The target is a ribosomal protein of the L7Ae/L30e/S12e/Gadd45 family from Eubacteriaceae, or possibly one domain of it: MVEKEMNRETLKLVVVATDTSDRIWAKYERFCKEKGIPALRASTKEELGKAVGKKAAAVAGFKDQNQSDNLVKLYENLKETGGVL

The starting antibody Fv, numbered sequentially along each chain: VH: EVQLLESGGGVVQPGGSLRLSCAASGFTFSTYGMNWVRQAPGRGLEWVSAISDDGSSTYYADSVKGRFTISRDNSKNTLYLQMNSLRAEDTAVYYCAKEGLQITGPGDFGSLSYWGQGTLVTVSS VL: DIVMTQSPLSLPVTPGEPASISCRSSQSVLYGNSFNYLDWYLQKPGQSPQLLIYLASIRFSGVPDRFSGSGSGTDFTLKISRVEAEDVGVYYCMQSFQTPPTFGQGTRLEIK

Here is the predicted structure of the unmutated complex.
């Protein structure tokens, strides 16, 4: 229920896992653009789930700027090396 | 290790054409946007063109629109810049640059995480 | 187009001392109260540019921690806590907030 977690203007970053469909990405990309929320397509459902304390997650939102900065830096390194979390 | 190697620069008369190539290695080329940036002798950096990871979107500086065409061949890990109707003001070192991770915003443009060594284009009569 | 203005244009520094470079954009590059789409690049003599800082404050891989970026909206600063001889070159800021991406005019850092 990402819409409910839209506790509105508190989200700093939305991450959509790369092993989701392009349709899911397009949905959240559009939704985030309407709300002015930066979005990133990165990670896998399994790795993103671990980042939020779940077995898997297709989409996750993050409210903390420092955490969001660290995630971007982490995913930048992983994409560059072809690794995952 | 990410490597980008430009080639195809040279001396050409005004009105002439050149095709630049950028050979990429050390990363999954097809998952990153690519850019051309130029630097006239003794001058600063000027963005020229960008292309999305799958080639579906292309972008050009106003100064080169209609004359330059960016393209890529993901099966060959190669970025191209076709430069037609060259002018003296196009004289520059041309750099190939790889985008990093793209975070959405009002534009479709990422940071330029790695750059090639550049290839010199001289347009002189 | 967003105009990027750097100051100073020339910055002589004694090794071991701090350095600070300013970049101002003609309009805000902050998106979503989250990220500023502002990068810093270094071009060492005879070399191609290299990324130092992206999204205003995130240090790129392999960049020493003596480099830091700060600022938000329209005013940004790159700081070098202790300048080393290898830091000589021209520093550029760039905005990627909107097309076309645009660079500042550059700041030449040199050892005096």
């Amino acid at each position: 229920m990402v819409e409910k977690e839209m506790n509105r203007e508190t989200l700093k970053l939305v991450v959509v896992a790369t092993d989701t469909s392009d349709r899911i990405w397009a949905k959240y990309e559009r939704f985030c653009k309407e709300k002015g929320i930066p979005a990133l397509r990165a990670s896998t459902k399994e790795e993103l789930g671990k980042a939020v304390g779940k077995k898997a997650a297709a989409v996750a939102g993050f409210k903390d700027q420092n955490q969001s900065d660290n995630l971007v830096k982490l995913y930048e390194n992983l994409k560059e090396t072809g690794g995952v979390l | 290790e990410v490597q980008l190697l430009e080639s195809g620069g040279g001396v050409v008369q005004p009105g002439g054409s050149l095709r630049l190539s950028c050979a990429a290695s050390g990363f999954t080329f097809s998952t990153y946007g690519m850019n051309w940036v130029r630097q006239a002798p003794g001058r600063g950096l000027e963005w020229v063109s960008a292309i999305s990871d799958d080639g579906s979107s292309t972008y050009y500086a106003d100064s080169v629109k209609g004359r330059f065409t960016i393209s890529r061949d993901n099966s060959k890990n190669t970025l191209y810049l076709q430069m037609n109707s060259l002018r003296a003001e196009d004289t520059a070192v041309y750099y190939c640059a790889k985008e990093g991770l793209q975070i959405t915003g009002p534009g479709d443009f990422g940071s330029l995480s790695y750059w090639g060594q550049g290839t010199l284009v001289t347009v002189s009569s | 187009d967003i105009v990027m203005t750097q100051s100073p244009l020339s910055l002589p520094v004694t090794p071991g001392e701090p350095a600070s470079i300013s970049c101002r954009s003609s309009q805000s590059v902050l998106y979503g109260n989250s990220f500023n789409y502002l990068d810093w690049y270094l071009q060492k003599p005879g070399q191609s540019p290299q990324l130092l800082i992206y999204l205003a404050s995130i240090r790129f891989s392999g960049v020493p921690d003596r480099f830091s970026g700060s600022g938000s909206g329209t005013d940004f600063t790159l700081k070098i806590s202790r300048v080393e001889a290898e830091d000589v070159g021209v520093y550029y800021c760039m905005q990627s907030f909107q097309t076309p991406p645009t660079f500042g005019q550059g700041t030449r850092l040199e050892i005096k």

Every structure and binding effect here is a computed prediction, and nothing has been measured.

What is your verdict on heavy-chain Q102R: a help, a hindrance, or neither?

Result: A predicted help. In CDR-H3, glutamine and arginine alike only graze target A39 and L40, so the contacts do not explain the gain. This mutant replaces the starting design as the reference, the best design so far, on which the next mutant is built.

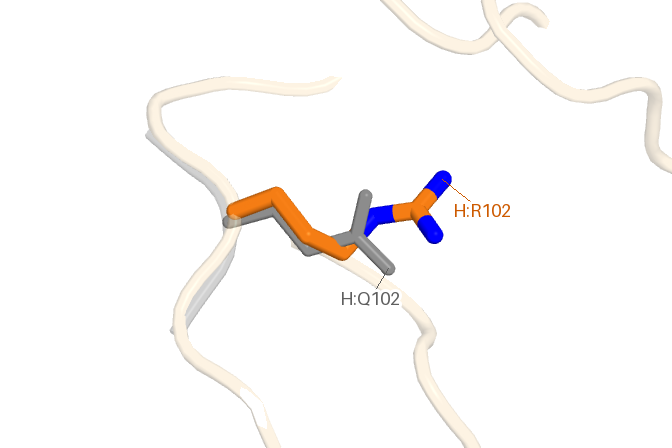
Heavy-chain Q102R, with the old side chain gray and the new one orange; target residues, blue in these close-ups, are too distant to be drawn here. These views use one predicted model apiece and draw its polar contacts as dashes; a bond that most other predictions lack is treated as absent in the text.

Should we worry that heavy-chain Y32H might wreck binding?

Result: No, predicted binding is about the same. In CDR-H1, tyrosine packs against target K79 and hydrogen-bonds to its backbone. Histidine keeps only the packing, which suggests the bond is dispensable. The reference stays.

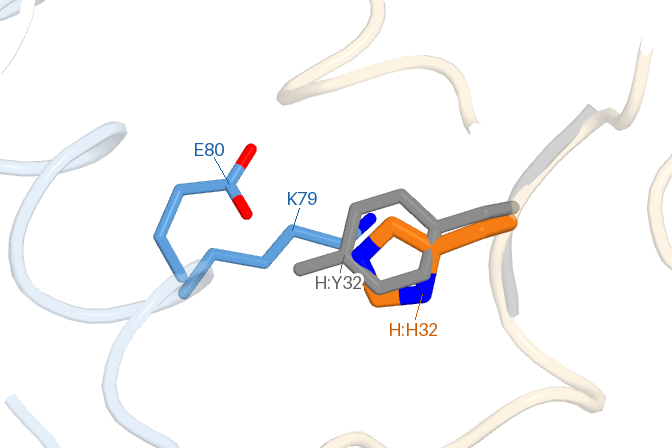
Heavy-chain Y32H beside target K79 and E80.

Which word fits the binding of light-chain Y31N + I58T + F60L: stronger or weaker?

Result: Much weaker, by prediction. In CDR-L1, N31 keeps target P38 but loses G36. In CDR-L2, T58 keeps target K73 but loses D69 and V72, while position 60 is peripheral with either residue. Smaller, polar side chains probably cover these surfaces poorly, though no single mutation can be blamed.

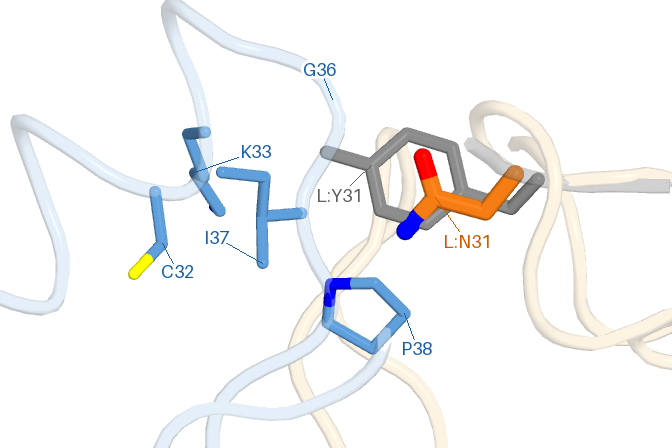
Light-chain Y31N with target C32, K33, G36, I37 and P38.

Does heavy-chain Y32F + K98R with light-chain S61Q improve binding?

Result: No, it is predicted to be roughly neutral. Heavy-chain F32 packs on target K79 without tyrosine's hydrogen bond, and R98 preserves lysine's salt bridge to target E80, so either positive side chain seems to serve. Light-chain 61 trades a faint touch of target N77 for packing on E80. The reference is unchanged.

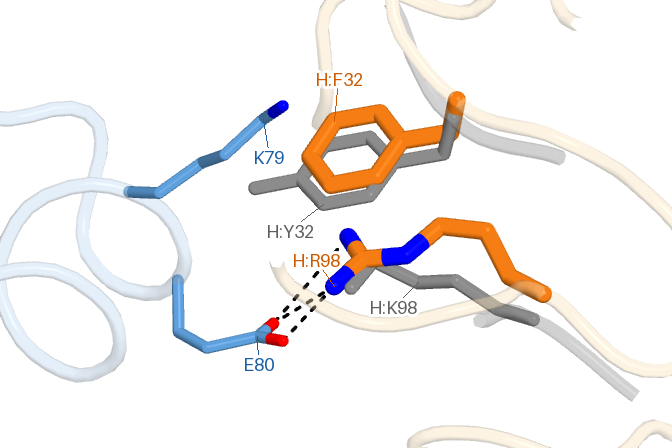
Heavy-chain Y32F and K98R near target K79 and E80.

How would you judge heavy-chain R102Y with light-chain N33S + I58N: help, hindrance, or neither?

Result: A large predicted hindrance. Heavy-chain Y102 gains packing on target W25 and a hydrogen bond to E29, and neighbouring residues reach target K33. Light-chain S33 adds a hydrogen bond to target K12. But light-chain N58 gives up target D69 and V72, and light-chain F35 leaves target L13. The lost hydrophobic packing may outweigh the additions.

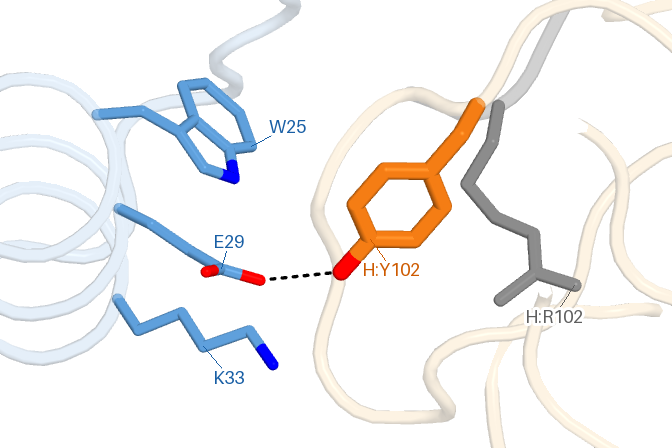
Heavy-chain R102Y with target W25, E29 and K33.

Is there reason to fear for binding with light-chain Y37E?

Result: Yes, it is predicted to worsen greatly. This CDR-L1 tyrosine only brushes target P38, and glutamate makes no lasting contact, although light-chain Y31 now reaches target I37. Such small changes hardly explain the loss. Perhaps the ring supports the loop, or a charge is poorly accommodated here.

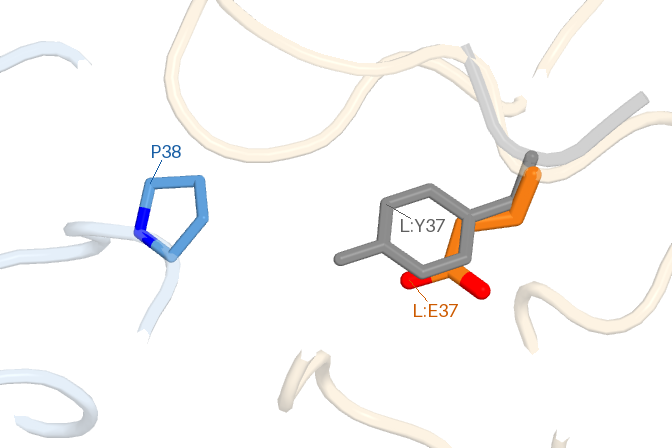
Light-chain Y37E near target P38.

Stronger or weaker: which describes heavy-chain Y32F + D108R with light-chain I58R?

Result: Weaker, in the prediction. Light-chain R58 forms a salt bridge with target D69 but abandons V72 and K73, and light-chain R59 is no longer near the like-charged K73. Heavy-chain F32 again keeps only its packing on target K79, and heavy-chain 108 has no stable contact either way. Possibly the salt bridge cannot replace isoleucine's fit against the helix.

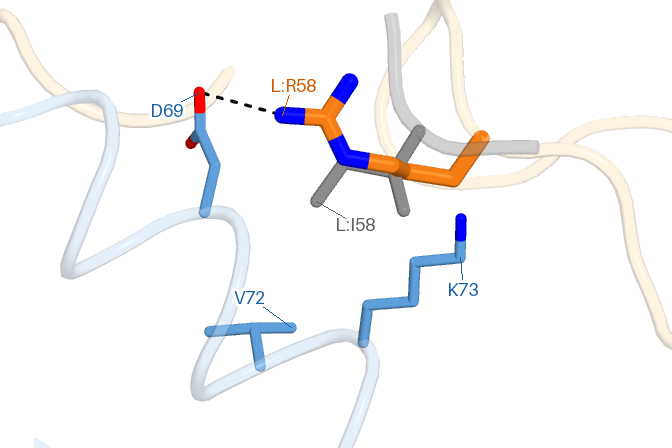
Light-chain I58R against target D69, V72 and K73.

Is binding improved by heavy-chain T104N + G105F with light-chain S34F?

Result: No, predicted binding is far worse, and no reliable pose emerges. In the reference, heavy-chain T104 packs on target W25 and A39 and hydrogen-bonds to the backbone of that strand at A39, while G105 makes no regular contact. Light-chain S34 fits against target K12 and P38, hydrogen-bonding to K12 and Q65. Larger residues may crowd these sites, but we cannot see how.

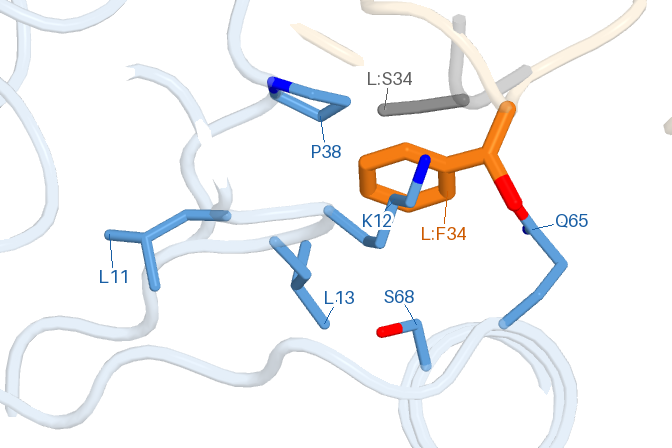
Light-chain S34F among target L11, K12, L13, P38, Q65 and S68.

Help, hindrance, or neither: where do you place heavy-chain Y32L + L101V + I103L?

Result: Neither, as predicted binding hardly moves. L32 still packs on target K79, and V101 keeps leucine's contacts with target L40, Y75 and E76. Position 103 shifts from target V72 to L40, and light-chain S34 loses target P38. This patch seems to accept various aliphatic shapes. We keep the reference.

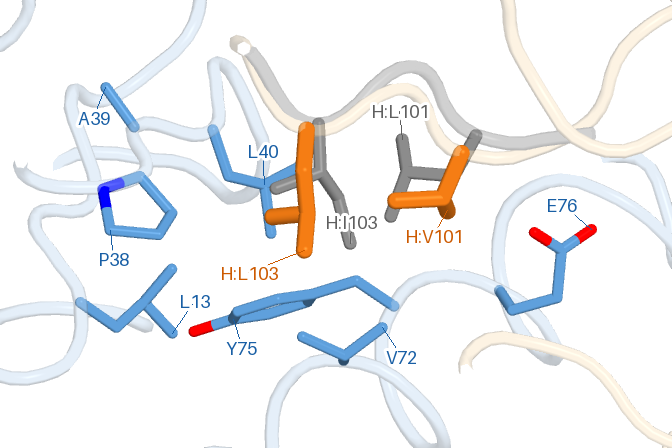
Heavy-chain L101V and I103L with target L13, P38, A39, L40, V72, Y75 and E76.

Should heavy-chain I103G with light-chain Y31N + G32Y make us nervous about binding?

Result: Yes, the prediction is far worse, with no trustworthy pose to inspect. The mutations remove the heavy-chain isoleucine that rests on target V72 and the light-chain ring covering target G36 and P38, and add bulk where glycine skims G36. Lost packing, crowding or altered loop flexibility could each contribute.

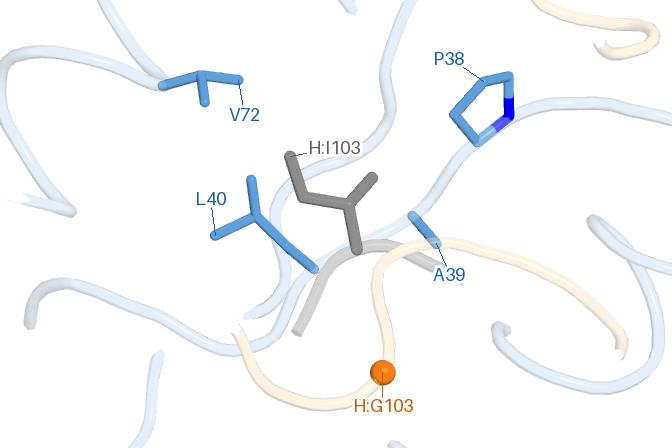
Heavy-chain I103G overlaid on the reference's pose, with target P38, A39, L40 and V72.

Would you call the binding of heavy-chain Y114R with light-chain Y54I + F60A stronger or weaker?

Result: Stronger, by prediction, and this becomes the reference. Heavy-chain R114 replaces packing on target E80 with a salt bridge and a hydrogen bond to its backbone. Light-chain I54, in the framework, still packs on target E76, and A60 barely reaches it. Light-chain R59 and S61 gain hydrogen bonds to target K73, E76 and N77, though heavy-chain L101 loses its bond to E76 and I103 leaves target V72. Smaller side chains may let CDR-L2 settle against the helix while arginine complements its acidic end, but the credit is shared.

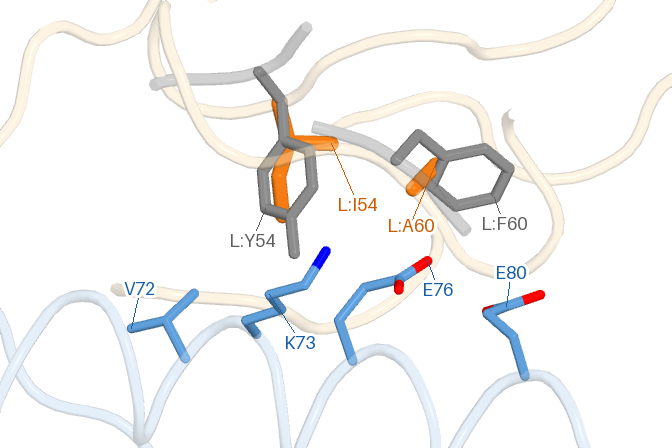
Light-chain Y54I and F60A with target V72, K73, E76 and E80.

Does heavy-chain Y32E with light-chain N33E + I58R make a better binder?

Result: No, predicted binding is much worse. Each new residue forms a salt bridge, to target K79, K12 and D69 respectively. Yet light-chain 58 loses target V72 and K73, light-chain S34 loses target K12, and heavy-chain T104 stops packing on target A39. Heavy-chain D108 also nears the like-charged target E29. Charge pairs, which must compete with water, apparently do not repay the disturbed fit.

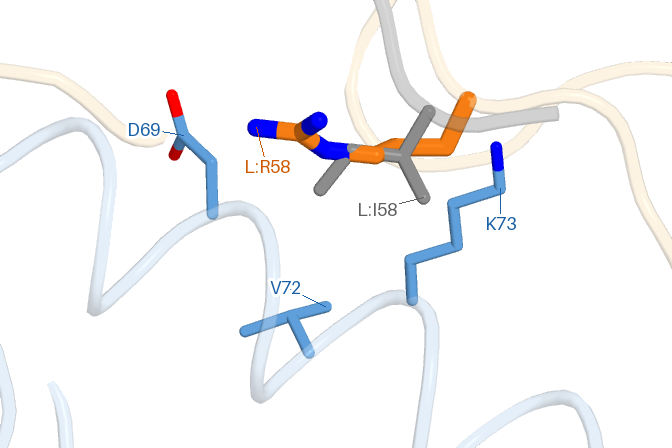
Light-chain I58R beside target D69, V72 and K73.

What do you make of light-chain S34D: a help, a hindrance, or neither?

Result: A large hindrance, the prediction says. Aspartate forms a salt bridge with target K12 but loses serine's hydrogen bond to that backbone and its packing on target P38. Light-chain N33 also loses its bond to K12, and F35 slips off target L13 and D69. This single mutation suggests that a small, neutral hydroxyl helps seat the whole loop.

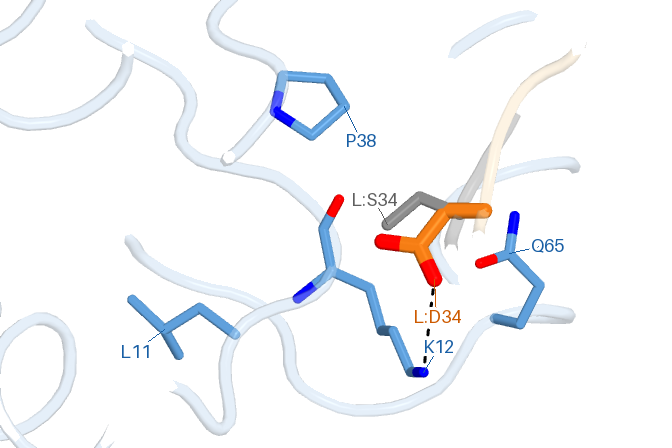
Light-chain S34D with target L11, K12, P38 and Q65.

Need we worry about binding with light-chain Y31F + S34R + S61T?

Result: Yes, it is predicted to be far worse. R34 reaches target S68 and D69 but lets go of K12 and Q65. F31 loses target P38, N33 loses target K12, and F35 loses target L13 and S68, while T61 adds a hydrogen bond to target E76. The disruption of CDR-L1 resembles that with aspartate, making position 34 a plausible suspect.

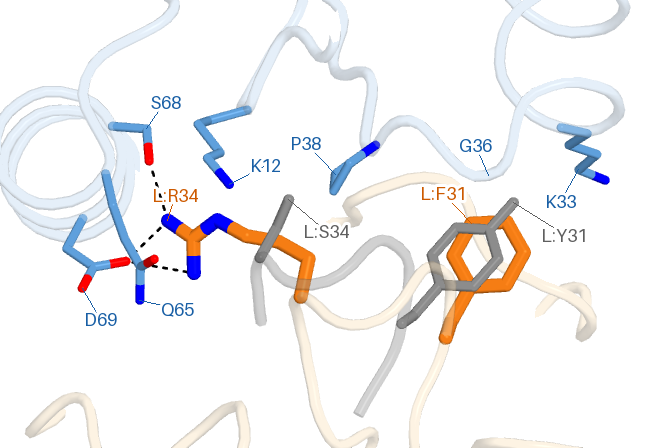
Light-chain S34R and Y31F with target K12, K33, G36, P38, Q65, S68 and D69.

Which would you pick for heavy-chain Y32I + I103V with light-chain V29L: stronger or weaker?

Result: Stronger predicted binding, so all three mutations enter the reference. Heavy-chain V103 packs on target V72, whereas isoleucine in the preceding reference lies against L13 and P38. Heavy-chain I32 only skims target K79, where tyrosine packs, and light-chain 29 has no sustained contact before or after. The contacts do not clearly explain the gain, which may involve loop shape.

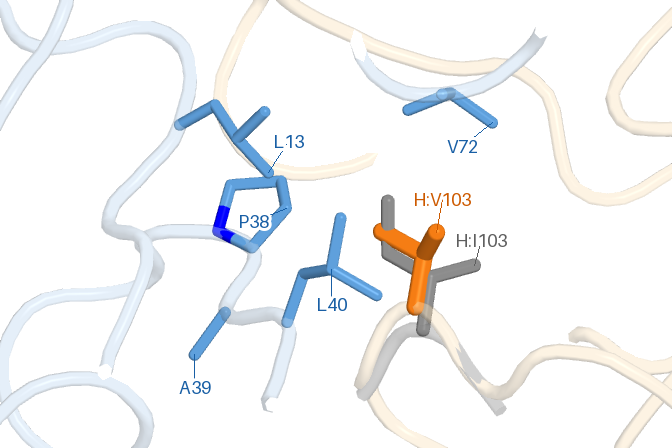
Heavy-chain I103V with target L13, P38, A39, L40 and V72.

Does heavy-chain R114Y with light-chain A60F + F97Y improve binding?

Result: No, it is predicted to make binding worse. The restored rings add packing, heavy-chain Y114 on target E80 and light-chain F60 on target E76 and E80, where arginine and alanine barely make contact in the current reference. Light-chain 97, in CDR-L3, stays out of steady contact. Added contact does not explain a loss, though bulky rings may suit this acidic surface poorly.

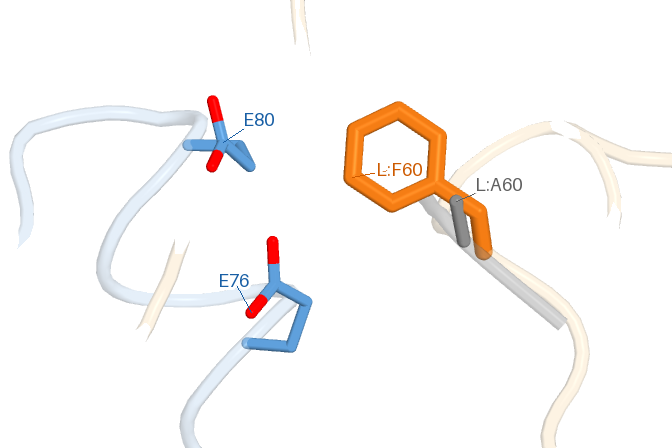
Light-chain A60F beside target E76 and E80.

The best design overall is therefore the standing reference, carrying heavy-chain Y32I + Q102R + I103V + Y114R and light-chain V29L + Y54I + F60A. It has a confidently modelled interface and is predicted to bind far better than the start.

Its sequence is: VH: EVQLLESGGGVVQPGGSLRLSCAASGFTFSTIGMNWVRQAPGRGLEWVSAISDDGSSTYYADSVKGRFTISRDNSKNTLYLQMNSLRAEDTAVYYCAKEGLRVTGPGDFGSLSRWGQGTLVTVSS VL: DIVMTQSPLSLPVTPGEPASISCRSSQSLLYGNSFNYLDWYLQKPGQSPQLLIILASIRASGVPDRFSGSGSGTDFTLKISRVEAEDVGVYYCMQSFQTPPTFGQGTRLEIK

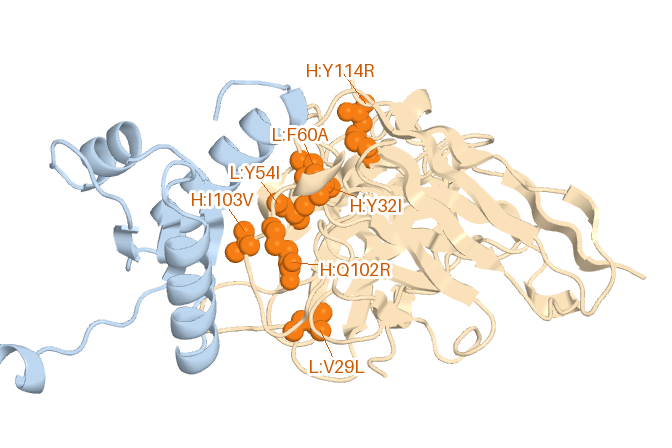
The final complex, with the target pale blue, the binder pale orange and side chains that differ from the start shown as orange spheres.

What, then, does this target want? The predictions favor aliphatic residues at heavy-chain 101 and 103, over target L40, V72 and Y75, and a positive residue at heavy-chain 98, facing target E80. They favor arginine at heavy-chain 102, for reasons the contacts leave open. Heavy-chain T104 holds the target strand at A39 in the best design, while heavy-chain 32 tolerates several uncharged residues.

On the light chain, the predictions favor small, neutral S34 against target K12, with the rings of Y31 and F35 around target P38 and Y37 retained. They also favor hydrophobic I58 against target V72, although it is never mutated alone. Smaller light-chain residues at 54 and 60 are favored in combination with heavy-chain R114.

The changes to avoid, by these predictions, are charge or bulk at light-chain 34, glutamate at light-chain 37, polar residues at light-chain 58, and salt bridges gained at the cost of close packing and backbone hydrogen bonds.